Designing a nanobody against a Bradyrhizobium NepR domain protein

The target is an anti-sigma factor NepR domain-containing protein from Bradyrhizobium.

Target sequence: MNQDDDHELEEMFVGEMTEGYLDGRKEDSPEPSANRSQSYCHGFANGRDDLAKSPRLPAFMLRILAELAIKEDVRKLRAGRLH

Starting nanobody, numbered sequentially along the chain: QWQLVESGGGLVQAGGSLRLSCTASGFTLGSYAVGWYRQTAGNEREWVAAILNEAIIGYADSVKGRFTISRDNAKNTVYLQMNSLKPEDTAVYYCAAFSIYNPGSTRRKDYWGQGTPVTVSS

This is the structural model for those sequences.
Amino acid sequence: MNQDDDHELEEMFVGEMTEGYLDGRKEDSPEPSANRSQSYCHGFANGRDDLAKSPRLPAFMLRILAELAIKEDVRKLRAGRLH
Amino acid sequence: QWQLVESGGGLVQAGGSLRLSCTASGFTLGSYAVGWYRQTAGNEREWVAAILNEAIIGYADSVKGRFTISRDNAKNTVYLQMNSLKPEDTAVYYCAAFSIYNPGSTRRKDYWGQGTPVTVSS
């Protein structure tokens, strides 16, 4: 596995995080199912916070959590590919 | 099943200290970002401090230098050491846990304690 592969996977999960955020901004969106990525769910929670104008955590910590969610999603995806 | 329980609140004179505890049962707190919040009657809940791990900790400006958040994973507990207390610190204090590795609904991400009241007399 090389850096280009990690970057491509990371960009995919950034996209899922963006999708989650946009869904979370909508009051009537259902809560994320168990099959959604951690990146999607992090974005969804941020969308809910922005909708309520009530951030759960300071911005710097939310950014760190975003990076951790993406890394964990990449790790899980790569672990599944090694089976 | 799952539960967060705050303890350590009470009445203390200005300048005094209290240590709040937030203990999880039914899940492992070490996999969560944990925050402390406080609320007075008629106001929105205010963030006070948060910990991701020992290296990633944040404080509200109003408590920097006086409050210290820490985590003891062996006891499944997060602490808030509150020193140099002021009457302005009087509030109900809540802890909350937000999953890093178990994404979920607002209900799953918002493990909240019941609150522990803190009163700082002048």
């Amino acid at each position: 596995m090389n850096q280009d592969d990690d970057h491509e996977l990371e960009e995919m999960f950034v996209g899922e995080m963006t999708e989650g955020y946009l869904d979370g901004r909508k009051e009537d969106s259902p809560e994320p199912s168990a099959n959604r990525s951690q990146s999607y769910c992090h974005g969804f929670a941020n969308g809910r916070d922005d909708l309520a104008k009530s951030p759960r955590l300071p911005a710097f910590m939310l950014r760190i959590l975003a990076e951790l969610a993406i890394k964990e999603d990449v790790r899980k995806l790569r672990a599944g590919r090694l089976h | 099943q799952w539960q967060l329980v705050e303890s350590g609140g009470g009445l203390v004179q200005a300048g005094g200290s209290l240590r709040l505890s937030c203990t999880a049962s039914g899940f492992t707190l070490g996999s969560y970002a944990v925050g402390w919040y406080r609320q007075t009657a008629g106001n929105e809940r205010e963030w006070v401090a948060a910990i991701l791990n020992e290296a990633i900790i944040g404080y509200a400006d109003s408590v920097k230098g006086r409050f210290t958040i820490s985590r003891d994973n062996a006891k499944n507990t997060v602490y808030l050491q509150m020193n140099s207390l002021k009457p302005e610190d009087t509030a109900v204090y809540y802890c909350a846990a937000f999953s890093i590795y178990n994404p979920g609904s607002t209900r799953r991400k918002d493990y909240w304690g019941q609150g522990t009241p803190v009163t700082v007399s002048s």

All structures and binding changes here are computed predictions, not measurements.

1. Does p.Gly58Met + p.Ile100Leu + p.Tyr101His strengthen the binder's hold on the target? No, predicted binding gets weaker, so the starting design remains the baseline. There, CDR3 residue Ile100 rests against target Leu65 and Leu68, Tyr101 lies against target Glu72, and CDR2 residue Gly58 grazes target Phe60 and Met61. The variant cannot be placed reliably, and no single replacement can be blamed.

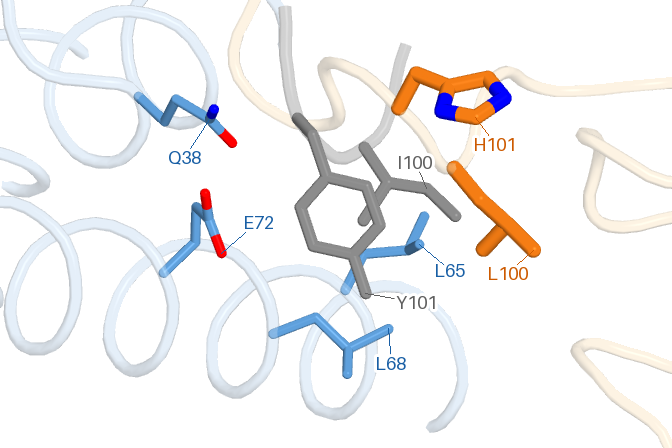
Close-up of p.Ile100Leu + p.Tyr101His, with old side chains gray, new ones orange, and target Gln38, Leu65, Leu68 and Glu72 blue. The close-ups each come from a single predicted structure, whose polar contacts are dashed; only those that persist from model to model count as bonds in the text.

2. Would p.Tyr101Arg tighten or loosen the grip on the target? Neither, the prediction suggests, and the baseline stays. Arginine could in principle pair with target Glu72, where the tyrosine ring rests. Instead the binder shifts, and Arg101 only brushes target Gln38 and Glu72, forming no salt bridge.

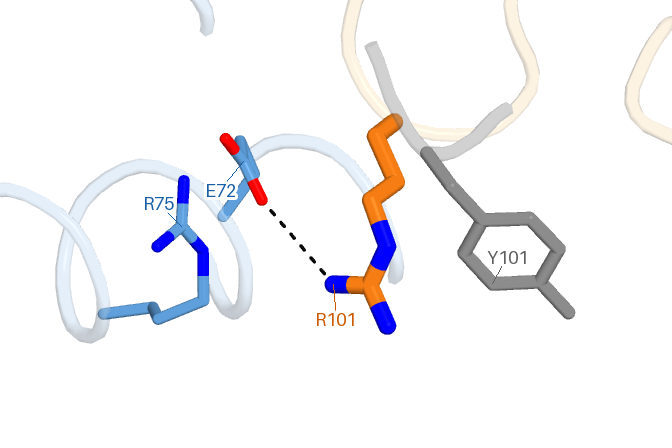
The p.Tyr101Arg site with target Glu72 and Arg75, the old binder overlaid on the new pose.

3. With p.Thr106Asn, does the binder become less sticky toward the target? No, it is predicted to be about equally sticky. Neither threonine nor asparagine makes a lasting target contact from this CDR3 position, which probably explains why the exchange matters little. The baseline keeps Thr106.

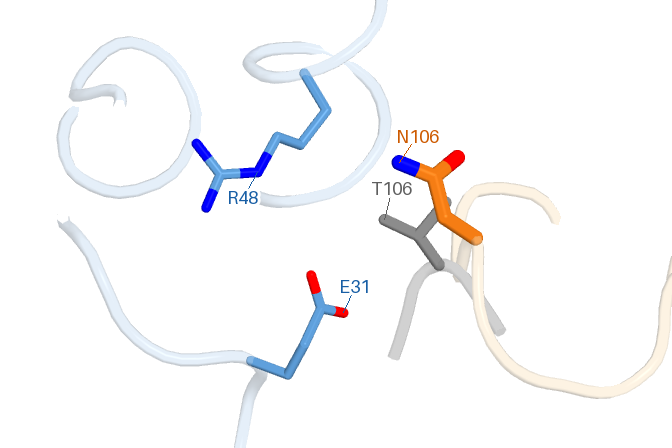
The p.Thr106Asn site with target Glu31 and Arg48.

4. How does the p.Asn102Ser variant bind compared with the baseline? In the model it binds much as the baseline does, and it is not kept. Both small polar side chains only skim target Gln38. The binder shifts, parting Ile100 from target Leu68 and Tyr101 from target Glu72, which suggests that those contacts are not essential.

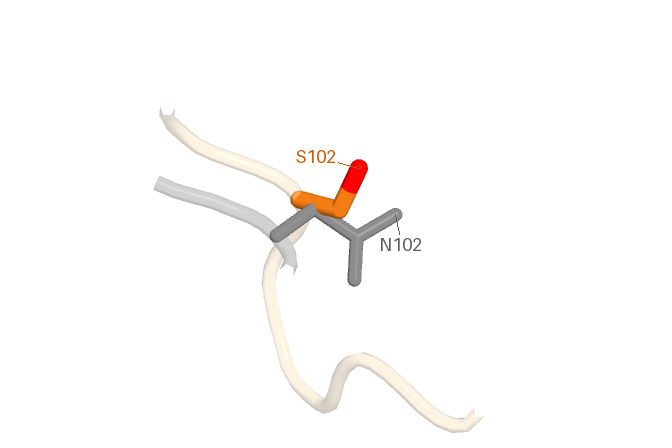
Close-up of p.Asn102Ser, with no target residue near enough to draw.

5. Does p.Gly58Phe + p.Tyr101Trp + p.Ser105Gln improve affinity for the target? No, predicted affinity drops, and the baseline stands. Large rings replace the glycine beside target Phe60 and Met61 and the tyrosine against target Glu72, while Ser105 has no stable contact to lose. Crowding is plausible, but there is no dependable model of the complex to confirm it.

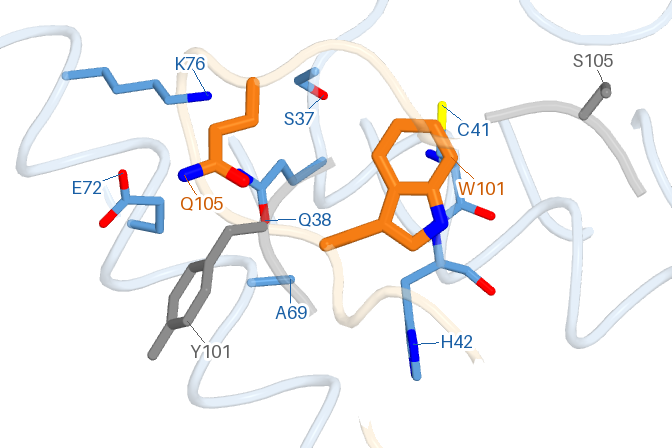
The p.Tyr101Trp + p.Ser105Gln sites overlaid on the earlier pose, with target Gln38, Cys41, His42 and Glu72.

6. If we introduce p.Tyr101Leu, does binding go down? No, predicted binding goes up, and this variant becomes the baseline. Leu101 preserves the contact with target Glu72 and also reaches target Leu68, which the binder's Ile100 gives up. A compact, branched hydrocarbon seems to fit this stretch of target helix better than the tyrosine ring.

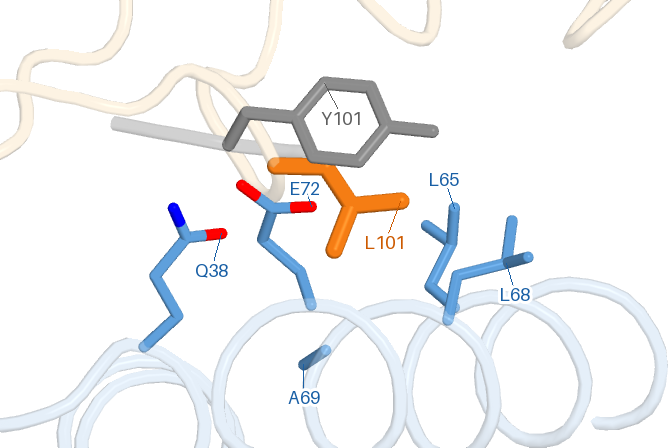
The p.Tyr101Leu site with target Gln38, Leu65, Leu68, Ala69 and Glu72.

7. Does p.Ala33Trp strengthen the hold on the target? No, modelled binding gets weaker, so Ala33 stays. This CDR1 alanine lightly touches target Leu57, and with tryptophan the binder finds no convincing position. The likely inference is that a space suited to a methyl group cannot take an indole ring.

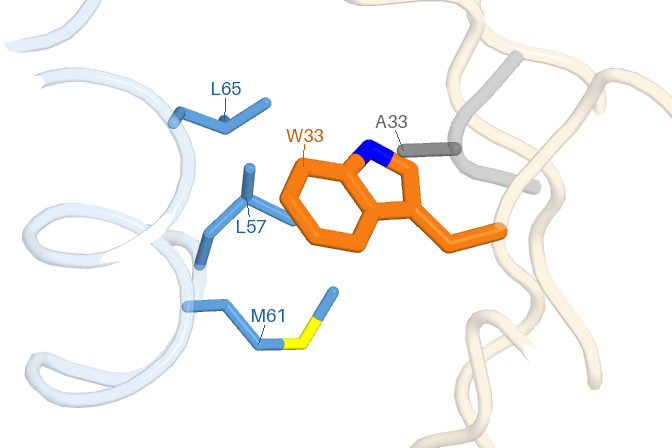
The p.Ala33Trp site with target Leu57, Met61 and Leu65.

8. Would p.Ala50Arg + p.Leu101Phe + p.Ser105Thr tighten or loosen the grip? It is predicted to loosen it greatly, and is set aside. In the baseline, Ala50 in CDR2 sits against target Met61, and Leu101 against target Leu68 and Glu72. A long, charged arginine may suit the methionine poorly, but the variant's placement is uncertain and the other replacements could contribute.

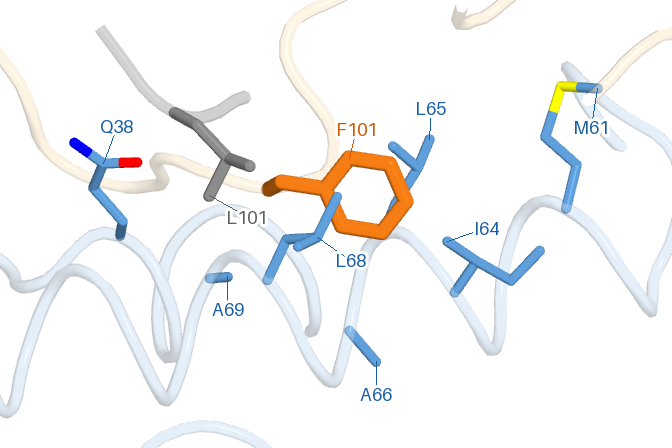
The p.Leu101Phe site overlaid on the earlier pose, with target Gln38, Leu65, Leu68 and Ala69.

9. With p.Ile56Leu, does the binder become less sticky? Yes, far less sticky in the prediction, so Ile56 stays. This CDR2 isoleucine nestles against target Ile64, whereas the leucine variant has no reliable bound arrangement. The two side chains share their size and greasiness but branch differently, so shape appears to matter here.

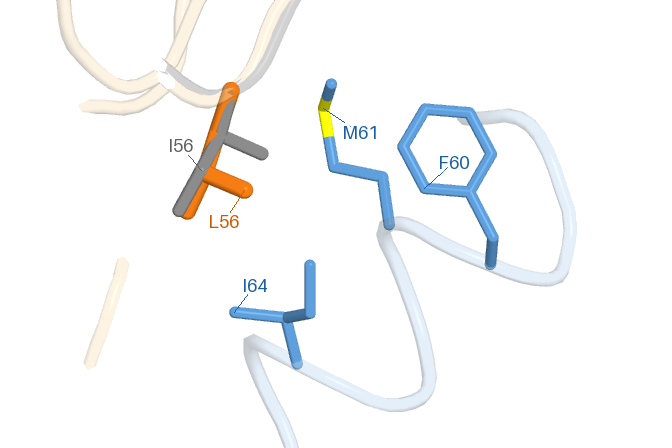
The p.Ile56Leu site overlaid on the earlier pose, with target Phe60, Met61 and Ile64.

10. How does the p.Pro103Asp variant compare with the baseline? It is predicted to bind more tightly and is carried forward. Pro103 in CDR3 grazes target Gln38, Glu72 and Lys76, while Asp103 has no steady partner, so its own contacts do not explain the gain. The binder's Leu101 now settles against target Gln38, perhaps because removing proline's backbone constraint lets the loop adjust.

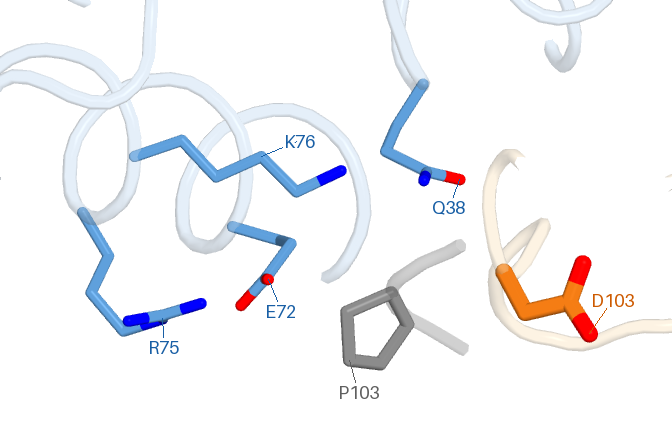
The p.Pro103Asp site with target Gln38, Glu72, Arg75 and Lys76.

11. Does p.Ala50Phe + p.Leu101Met + p.Arg107Ser improve affinity? No, computed affinity drops sharply, leaving the baseline unchanged. Beforehand, Ala50 meets target Met61, Leu101 meets target Gln38 and Glu72, and Arg107 skims target Glu31 and Pro32. Afterward, no trustworthy complex emerges. Both variants that enlarge Ala50 fare badly, hinting at limited room, though neither isolates that replacement.

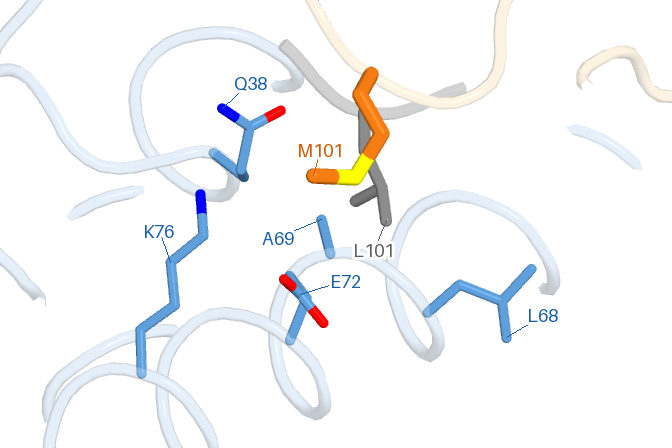
The p.Leu101Met site with target Gln38, Leu68, Ala69 and Glu72.

12. If we introduce p.Asn102Arg + p.Lys109Tyr + p.Asp110Ser, does binding go down? No, it goes up in the model, and all three CDR3 replacements join the baseline. Arg102 retains the asparagine's backbone hydrogen bond to target Gln38, adds hydrogen bonds to the backbone of target Pro32 and Ser33, and leans on target Cys41. Where Lys109 has no lasting contact in the preceding baseline, Tyr109 lies against target Ala45 and Arg56 and hydrogen-bonds to the latter. Position 110 has no steady partner either way. Arginine's reach and tyrosine's flat ring may both help, but their contributions cannot be separated.

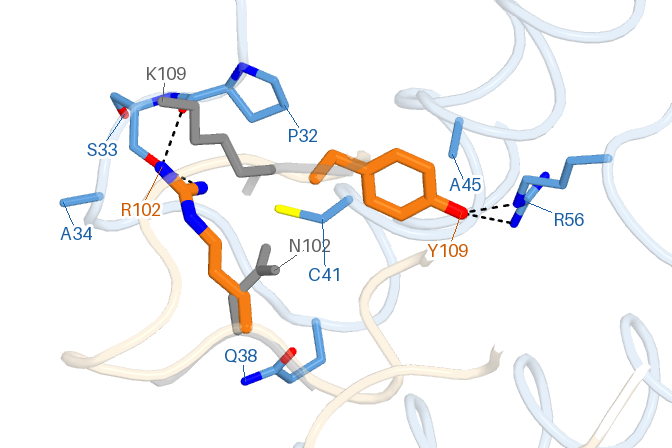
The p.Asn102Arg + p.Lys109Tyr sites with target Pro32, Ser33, Gln38, Cys41, Ala45 and Arg56.

13. Does p.Asp103Thr + p.Thr106Val + p.Tyr109Phe strengthen the hold? Yes, predicted binding strengthens, making this the baseline. Phe109 gives up the hydrogen bond to target Arg56 but still rests on that residue and target Ala45, so the ring seems more important than the hydroxyl. Positions 103 and 106 lack stable target contacts before and after, and the contacts leave the gain unexplained.

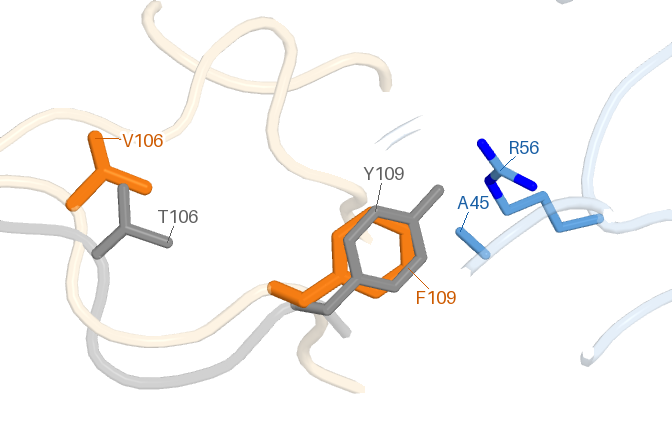
The p.Thr106Val + p.Tyr109Phe sites with target Ala45 and Arg56.

14. Would p.Ile51Leu + p.Leu101Tyr + p.Arg102Tyr tighten or loosen the grip? Loosen it, by prediction, so the baseline holds. Tyr102 still engages target Gln38 and Cys41 but lacks the arginine's hydrogen bonds to the target backbone, which in the baseline span Pro32, Ser33 and Ala34. Tyr101 adds target Leu68 to its contacts, and position 51 in CDR2 still only brushes target Met61. Elsewhere, Phe109 trades target Arg56 for Pro32 and Phe44, and target Met61 passes from the binder's Ile56 to its Leu52. The lost hydrogen bonds may outweigh the added packing.

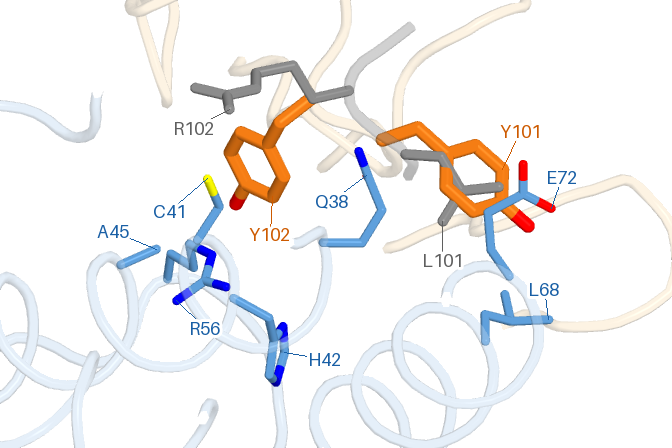
The p.Leu101Tyr + p.Arg102Tyr sites with target Gln38, Cys41, Leu68 and Glu72.

15. With p.Phe98Trp + p.Arg102Thr + p.Phe109Trp, does the binder become less sticky? Yes, it is modelled as much less sticky and is not kept. Trp98 in CDR3 preserves the phenylalanine's contacts with target Arg56 and Leu57. Thr102 hydrogen-bonds to target Gln38 but loses the target's Pro32 to Ala34 loop and Cys41, presumably being too short. Trp109 keeps target Ala45 but loses Arg56, so losses at either site could matter.

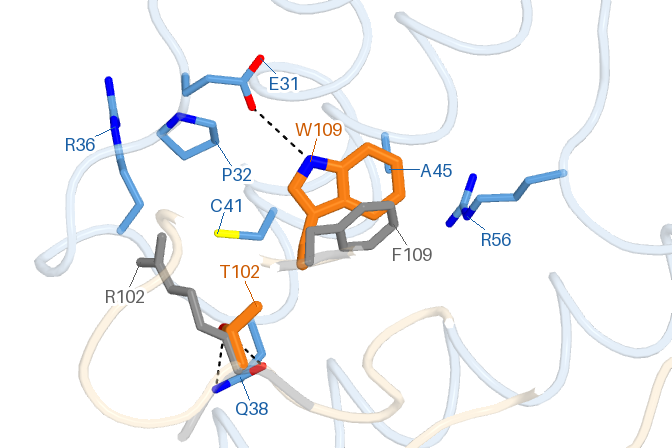
The p.Arg102Thr + p.Phe109Trp sites with target Pro32, Gln38, Cys41, Ala45 and Arg56.

16. How does p.Ile57Leu + p.Phe98Met + p.Arg102Gln bind compared with the baseline? Far more weakly in the prediction, so the baseline remains. Gln102 holds target Gln38 and Cys41 but not the loop backbone. Met98 keeps target Leu57 and swaps Arg56 for Leu65, while binder position 57 still grazes target Phe60 but no longer Met61. As the binder shifts, Leu52 replaces Ala50 against target Met61, and Phe109 moves from target Ala45 to target Leu57. A new salt bridge from binder Arg108 to target Asp49 evidently does not compensate.

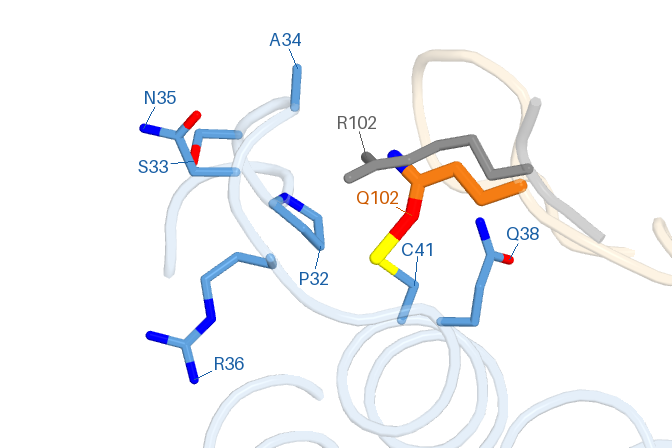
The p.Arg102Gln site with target Pro32 to Arg36, Gln38 and Cys41.

17. Does p.Gly58Thr + p.Leu101Asn + p.Arg102Lys improve affinity? No, expected affinity falls steeply, and the variant is dropped. It has no reliable placement, so explanations are tentative. Lysine keeps the charge but lacks the broad hydrogen-bonding group that Arg102 offers the target loop. Asparagine puts a polar amide where leucine meets target Gln38 and Glu72, and threonine adds bulk near target Phe60 and Met61.

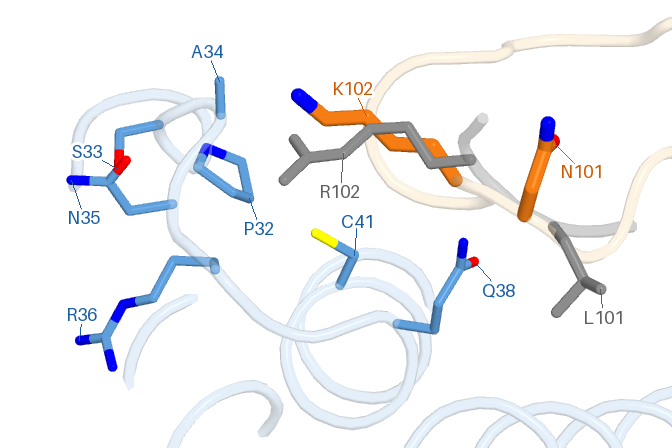
The p.Leu101Asn + p.Arg102Lys sites with target Pro32 to Arg36, Gln38 and Cys41.

18. If we introduce p.Leu52Asp + p.Ile100Val + p.Phe109Glu, does binding go down? Yes, predicted binding drops a long way, and the baseline is retained. There, Leu52 and Ile100 both press on target Leu65, and Phe109 on target Ala45 and Arg56. The variant yields no credible complex. Putting carboxylates at packing sites is probably costly, and the shorter valine may add to the loss.

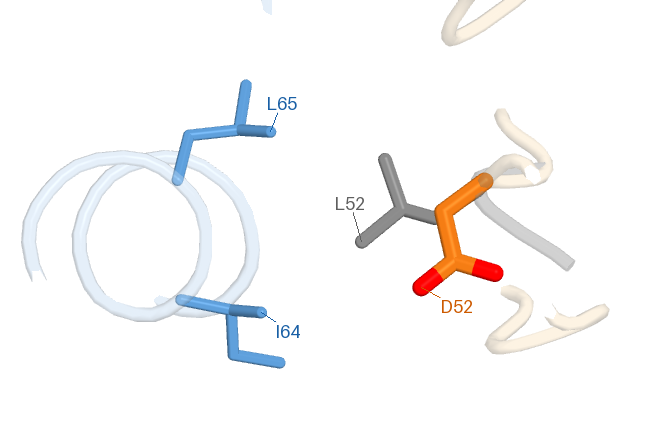
The p.Leu52Asp site overlaid on the earlier pose, with target Ile64 and Leu65.

The best design overall is variant 13, which carries p.Tyr101Leu + p.Asn102Arg + p.Pro103Thr + p.Thr106Val + p.Lys109Phe + p.Asp110Ser relative to the start. It is predicted to bind far better than the starting nanobody, through a confidently modelled interface.

Final sequence: QWQLVESGGGLVQAGGSLRLSCTASGFTLGSYAVGWYRQTAGNEREWVAAILNEAIIGYADSVKGRFTISRDNAKNTVYLQMNSLKPEDTAVYYCAAFSILRTGSVRRFSYWGQGTPVTVSS

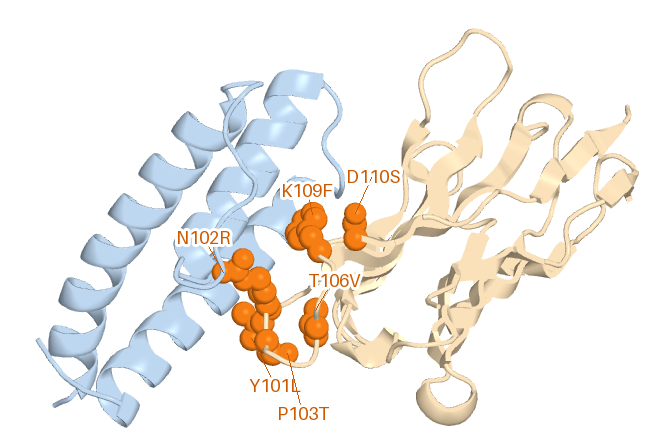
The whole final complex, with the target pale blue, the binder pale orange and side chains that differ from the start as orange spheres.

For this target, the predictions favor a closely fitted hydrophobic surface: binder Ala50, Leu52, Ile56 and Ile100 against the helix bearing target Met61, Ile64 and Leu65. Alongside, binder Phe98 covers target Arg56 and Leu57, framework Trp47 meets target Pro58, and framework Tyr37 hydrogen-bonds to the backbone of target Arg56.

In CDR3, they favor leucine at 101 against target Gln38 and Glu72, arginine at 102 to reach the backbone of target Pro32 to Ala34, and phenylalanine or tyrosine at 109 against target Ala45 and Arg56. Aspartate or threonine appears preferable to proline at 103. Support for Arg102, Thr103 and the ring at 109 comes only from combined replacements.

The predictions argue most directly against tryptophan at binder position 33 and leucine at 56. With less certainty, they also discourage bulk at 50 or 58, acidic side chains at 52 or 109, and giving up Arg102.